The bleomycin resistance protein poses a problem of mixed chemistry. Across the strands and loops of this site, prolines and aromatic rings lie among arginines and other polar groups, so a binder has to cover nonpolar surface while accommodating the charges beside it.

Target sequence: MTDFARSIPVMPSPDIGESRDFYRDRLGFEVIGPEMDDYLIVRRGEIEIHFWKSDDRKLPEVTSCYIRGGEVPALHAEFSARAVERLSPFTVRPWNMKEFYIHDPHGNLLRFGCAPEEIEGQA

Starting design, a 91-residue minibinder: LRHILERLLRAFRENGIDLRIIDETDDSVNLVTKNGKAFVDVLERNGKILVWIFVGGRLRFFEFDDEDEFDAWLSSEKFREILEELRRVSR

All structures and binding outcomes here are computed by a model, not measured. Each candidate is made from, and compared with, the best design so far, called the reference.

## Candidate 1: F39Y, L59W, F61T

In the binder's sheet, F39 lies against target R93, P94, W95 and Y101, L59 against target Y101 and L109, and F61 against target R86 and H103. The variant's predicted affinity falls sharply. Y39 keeps only target P94 and W95, although W59 reaches target R93 and both W59 and T61 hydrogen-bond to target H103. The new bonds may not repay the disturbed aromatic packing.

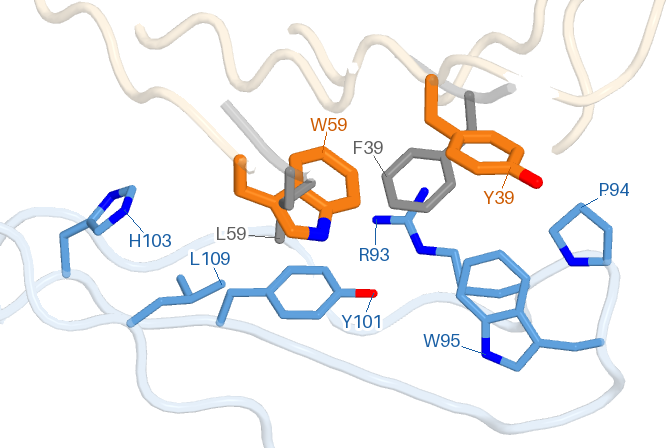
F39Y and L59W near target R93, W95, Y101 and L109, with old side chains gray, new ones orange and target residues blue. These views use one predicted model apiece and draw its polar contacts as dashes; a bond that most other predictions lack is treated as absent in the text.

## Candidate 2: D23I, D41Q, R45W

Binder D23, on strand 1, hydrogen-bonds to target T91. On strand 3, D41 touches target P89 and forms a salt bridge with target R93, while R45 has no lasting partner. If these changes were made, binding would probably be severely compromised. The model cannot place this binder reliably. Losing the charge pair is one plausible cause.

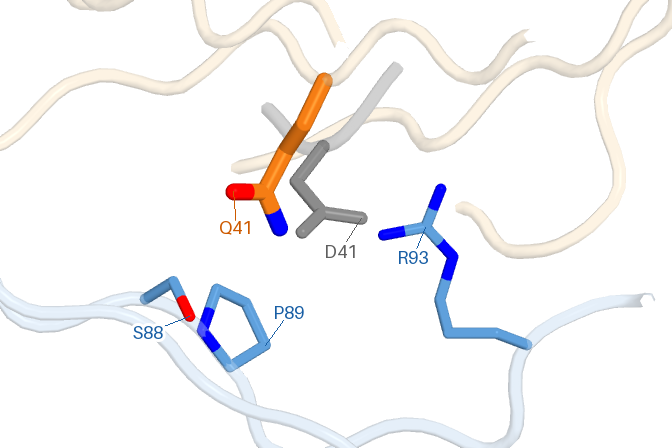
D41Q beside target S88, P89 and R93.

## Candidate 3: F39I, F61Y

Binder F39 covers the target patch around W95, and F61 meets target R86 and H103. Scoring the pair suggests poorer binding. I39 loses target W95 and Y61 loses target H103. Isoleucine probably lacks the breadth of a ring, though its effect is not isolated.

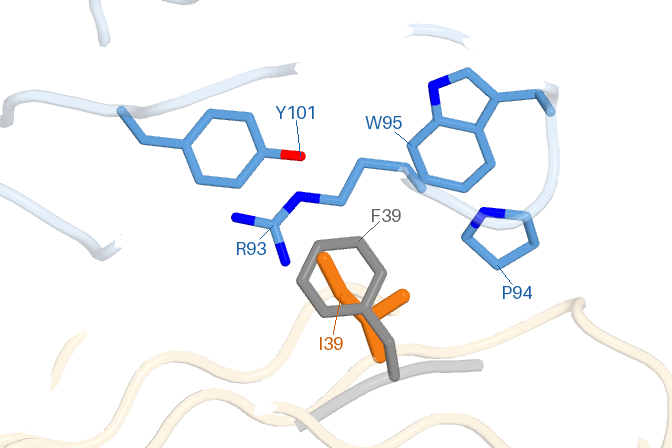
F39I among target R93, P94, W95 and Y101.

## Candidate 4: S28D, F54V

Binder S28, on strand 2, grazes target P89, and F54, on strand 4, rests on target W95. What these changes do, in the model, is greatly reduce binding. No dependable complex emerges, so contacts cannot say which is responsible.

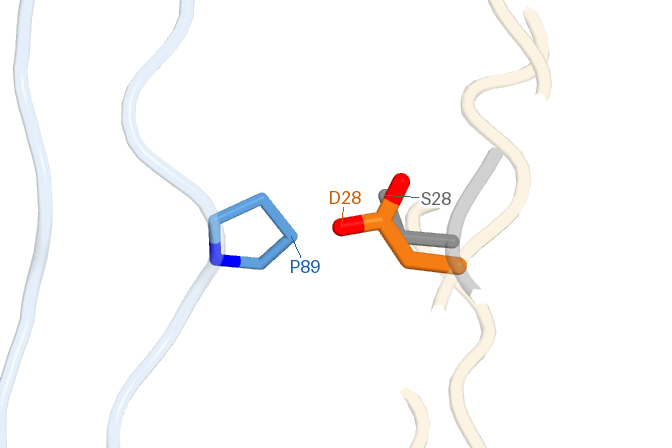
S28D beside target P89.

## Candidate 5: N30L, R45I, F61N

Binder N30, on strand 2, touches target T91, R45 is unengaged, and F61 lies against target R86 and H103. Carrying these changes, the binder is expected to bind more weakly than the reference. L30 only skims target T91 to R93, while N61 keeps target R86 and hydrogen-bonds to H103. Reduced packing at either position could explain the decline.

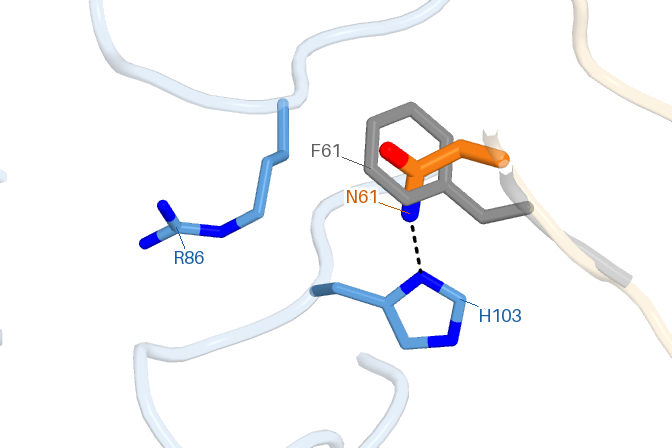
F61N beside target R86 and H103.

## Candidate 6: L50F, L59F, E63R

On binder strands 4 and 5, L50 brushes target L87, E63 brushes target R86, and L59 sits on target Y101 and L109. The variant's computed affinity drops steeply. F50 reaches target E85 and F59 adds target R111. R63 forms a salt bridge with target E85 but also approaches target R86. Repulsion between the arginines, or excess bulk at binder position 59, may outweigh the added contacts.

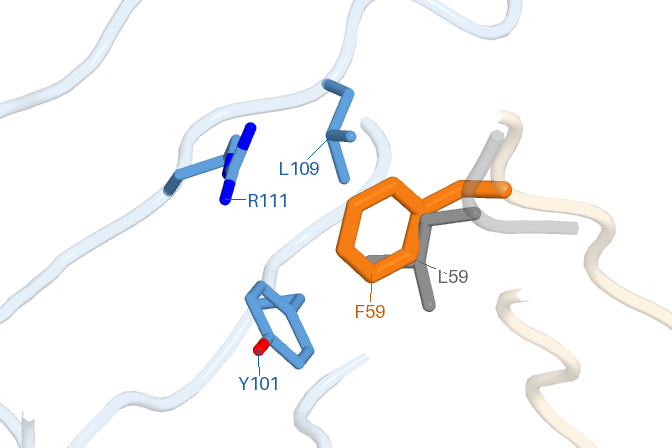
L59F among target Y101, L109 and R111.

## Candidate 7: R45M, N46W, F61T

Binder R45 has no regular partner, the loop residue N46 hydrogen-bonds to the backbone of target A83, and F61 covers target R86 and H103. With these substitutions, binding would probably suffer badly. The binder's placement becomes uncertain. This is another decline involving removal of the ring at position 61, which suggests that the ring matters.

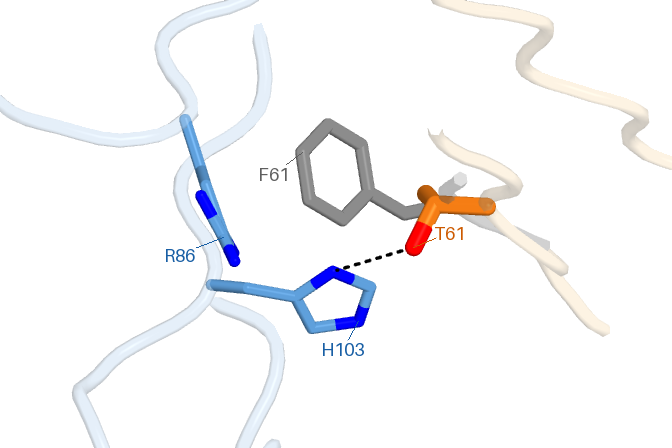
F61T beside target R86 and H103.

## Candidate 8: D23E, L59V

Binder D23 hydrogen-bonds to target T91, and L59 contacts target Y101 and L109. Scoring suggests better binding, and both changes enter the reference. E23 keeps the hydrogen bond. V59 retains its predecessor's partners and adds packing and a backbone hydrogen bond with target H103, while the backbone of binder G57 bonds to target R111. Valine suits a strand, and its compactness may allow a closer fit than the larger residues tried here, though E23 may also contribute.

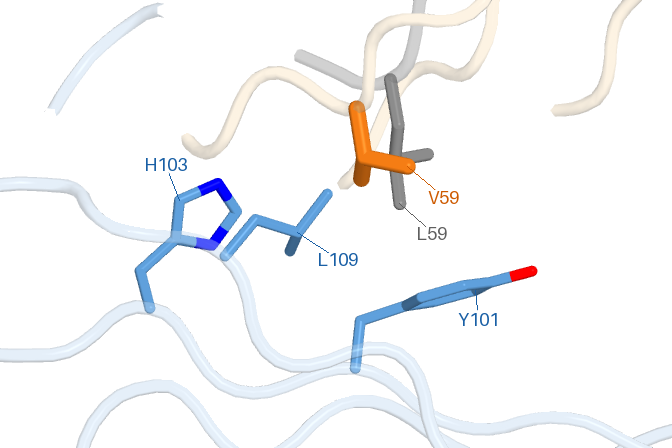
L59V among target Y101, H103 and L109.

## Candidate 9: F39Q, D41Y

Binder F39 now contacts target R93, W95 and Y101, and its strand neighbor D41 pairs with the same arginine. The predicted effect is, basically, a large loss of binding. The model finds no convincing arrangement, plausibly because target R93 loses both a nonpolar partner and its countercharge.

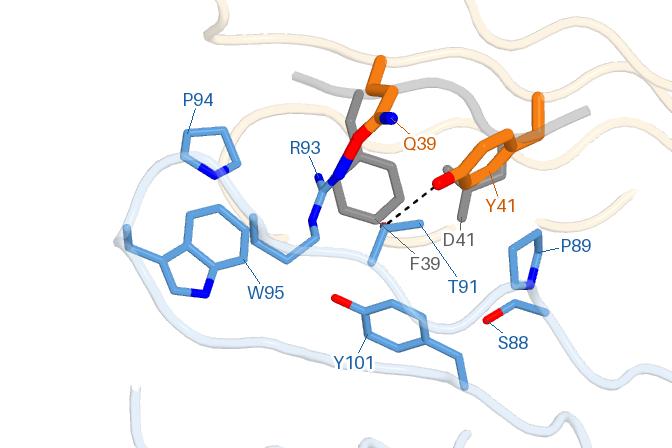
F39Q and D41Y near target P89, R93, W95 and Y101.

## Candidate 10: N30T, N46G

Binder N30 rests against target T91, while N46 no longer has a consistent contact. With both changes, the binder forms a stronger modelled interaction than the reference and replaces it. T30 stays on target T91 and binder E23 now packs there too, although the bond from binder G57 to target R111 disappears. G46 stays clear of the target. Threonine may favor the strand and glycine may ease the loop, but their contributions are not separated.

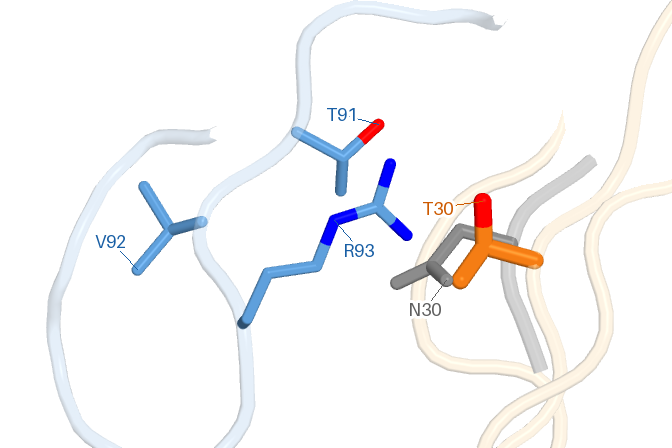
N30T beside target T91, V92 and R93.

## Candidate 11: G56N, R60Y

Binder G56 sits in a loop without a target partner, and R60, on strand 5, just reaches target H103. The variant's predicted affinity is about the same, so the reference stands. Neither new side chain engages further, and the bond from binder G57 to target R111 returns without evident benefit.

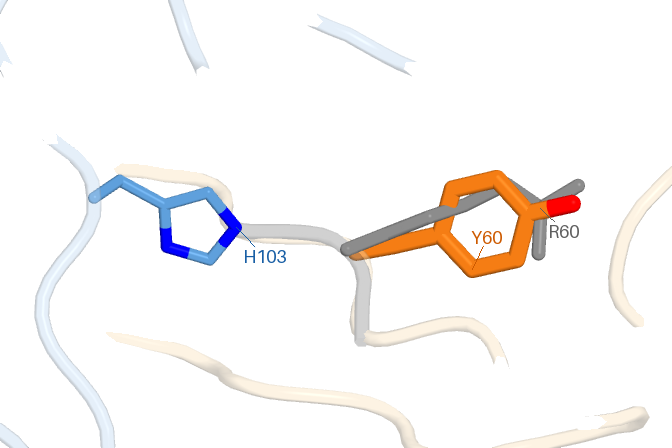
R60Y beside target H103.

## Candidate 12: K34P, R60Y

Binder K34 is a loop residue with no stable target contact, and R60 grazes target H103. If this pair were introduced, binding would probably be much weaker. Neither new residue engages the target, and binder V59 loses target Y101. Since R60Y is tolerated in candidate 11, suspicion falls on proline, which may distort the binder's backbone.

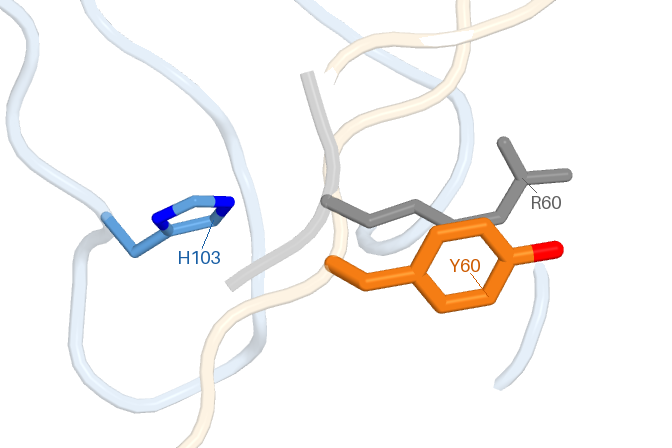
R60Y shown with target H103.

## Candidate 13: V32A, F61Y

Binder V32, on strand 2, touches target P94, and F61 meets target R86 and H103. Scoring suggests essentially unchanged binding, and neither change is kept. A32 nearly loses the proline, while Y61 holds both partners. Tyrosine's apparent acceptability here points toward F39I as the liability in candidate 3, although the reference differs.

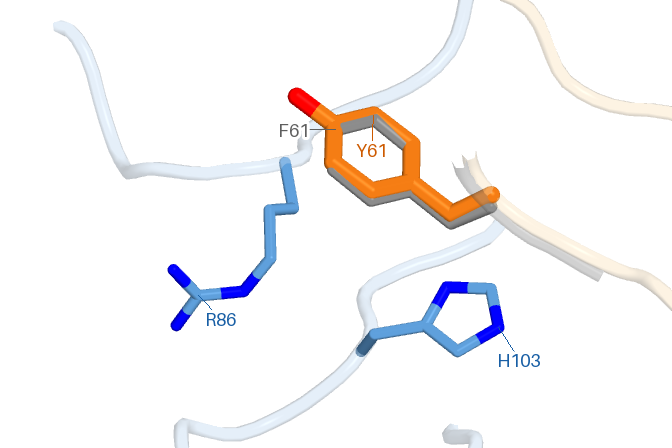
F61Y beside target R86 and H103.

## Candidate 14: T33L, F54G, R60Y

Binder T33, on strand 2, has no persistent target contact, F54 lies on target W95, and R60 skims target H103. What the three changes do together is boost predicted binding, making this the reference. L33 and G54 have no steady partners and Y60 remains marginal. However, the backbone of binder G57 bonds to target R111, and binder R58 bonds to the backbone of target E61. Removing the bulky ring may let the nearby loop settle against the target, but no single change can be credited.

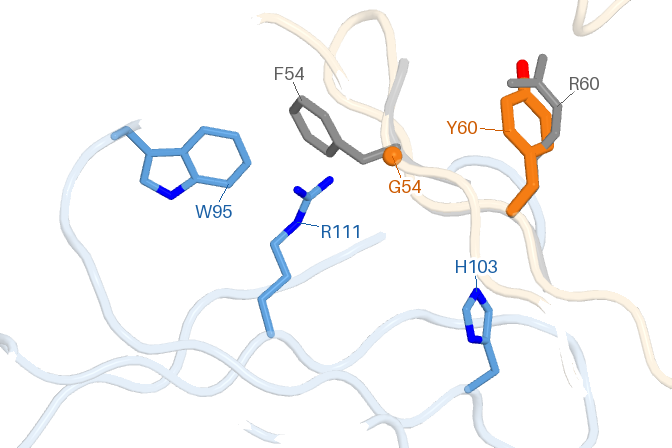
F54G and R60Y near target W95, H103 and R111.

## Candidate 15: E23K, F39I, W52Q

Binder E23 touches target T91, F39 covers target R93, W95 and Y101, and W52, on strand 4, spans target R86 to P89. Carrying these changes, the binder is predicted to bind far more weakly than the reference. Its position cannot be established with confidence. Removing two broad aromatic surfaces is a likely cause, and the charge reversal may add to it.

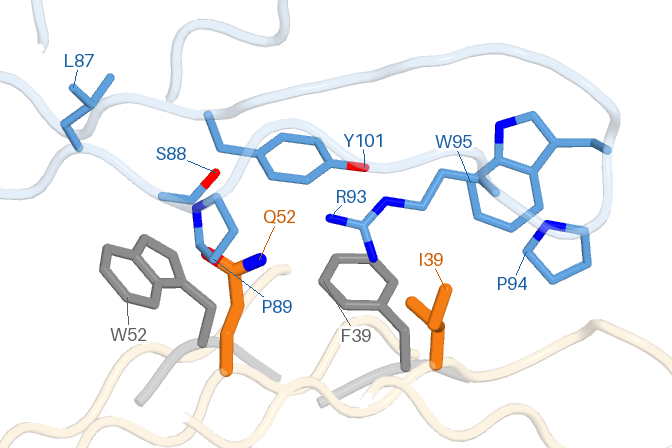
W52Q and F39I near target L87, P89, R93, W95 and Y101.

## Candidate 16: D41L, L43M, F61L

Binder D41 pairs with target R93, L43 brushes target L87, and F61 rests on target R86 and H103. The variant's expected affinity decreases greatly. L41 contacts target P89, T91 and Y101, M43 reaches target P89, and L61 keeps both partners. Yet the salt bridge is gone, as are contacts from binder E23, V32 and F39 to target T91, P94 and W95, respectively. The charge pair may position the sheet in a way that nonpolar packing cannot.

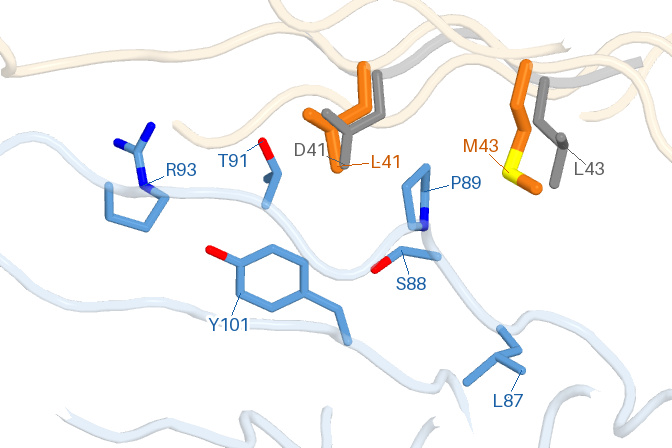
D41L and L43M near target P89, T91, R93 and Y101.

## The resulting design

Candidate 14 is the best overall, with far better predicted binding than the start. It carries D23E, N30T, T33L, N46G, F54G, L59V and R60Y.

Final sequence: LRHILERLLRAFRENGIDLRIIEETDDSVTLVLKNGKAFVDVLERGGKILVWIGVGGRVYFFEFDDEDEFDAWLSSEKFREILEELRRVSR

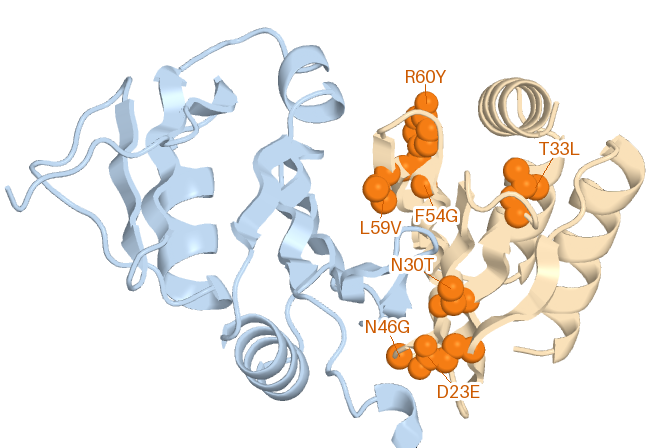
The final complex, with the target pale blue, the binder pale orange and side chains that differ from the start as orange spheres.

## What the target favors

The predictions favor a binder sheet with aromatic side chains around an acidic anchor. Binder F39 covers target R93, W95 and Y101, binder W52 follows the target loop from R86 to P89, and binder F61, where tyrosine also appears acceptable, meets target R86 and H103. Binder D41 supplies the countercharge to target R93.

Elsewhere the model prefers modest bulk: valine at binder position 59 against target Y101, H103 and L109, with polar E23 and T30 on target T91. Backbone-mediated hydrogen bonds link binder residues 57 to 59 to target R111, E61 and H103. Glycine is accommodated at binder positions 46 and 54, and close packing from position 32 seems dispensable.

The predictions argue against removing the binder's rings at 39, 52 or 61, neutralizing 41, enlarging 59, or placing proline at 34 or arginine at 63. These are inferences from grouped changes, but they share a lesson: added contacts do not reliably improve predicted binding when the main packing or the charge pair is disturbed.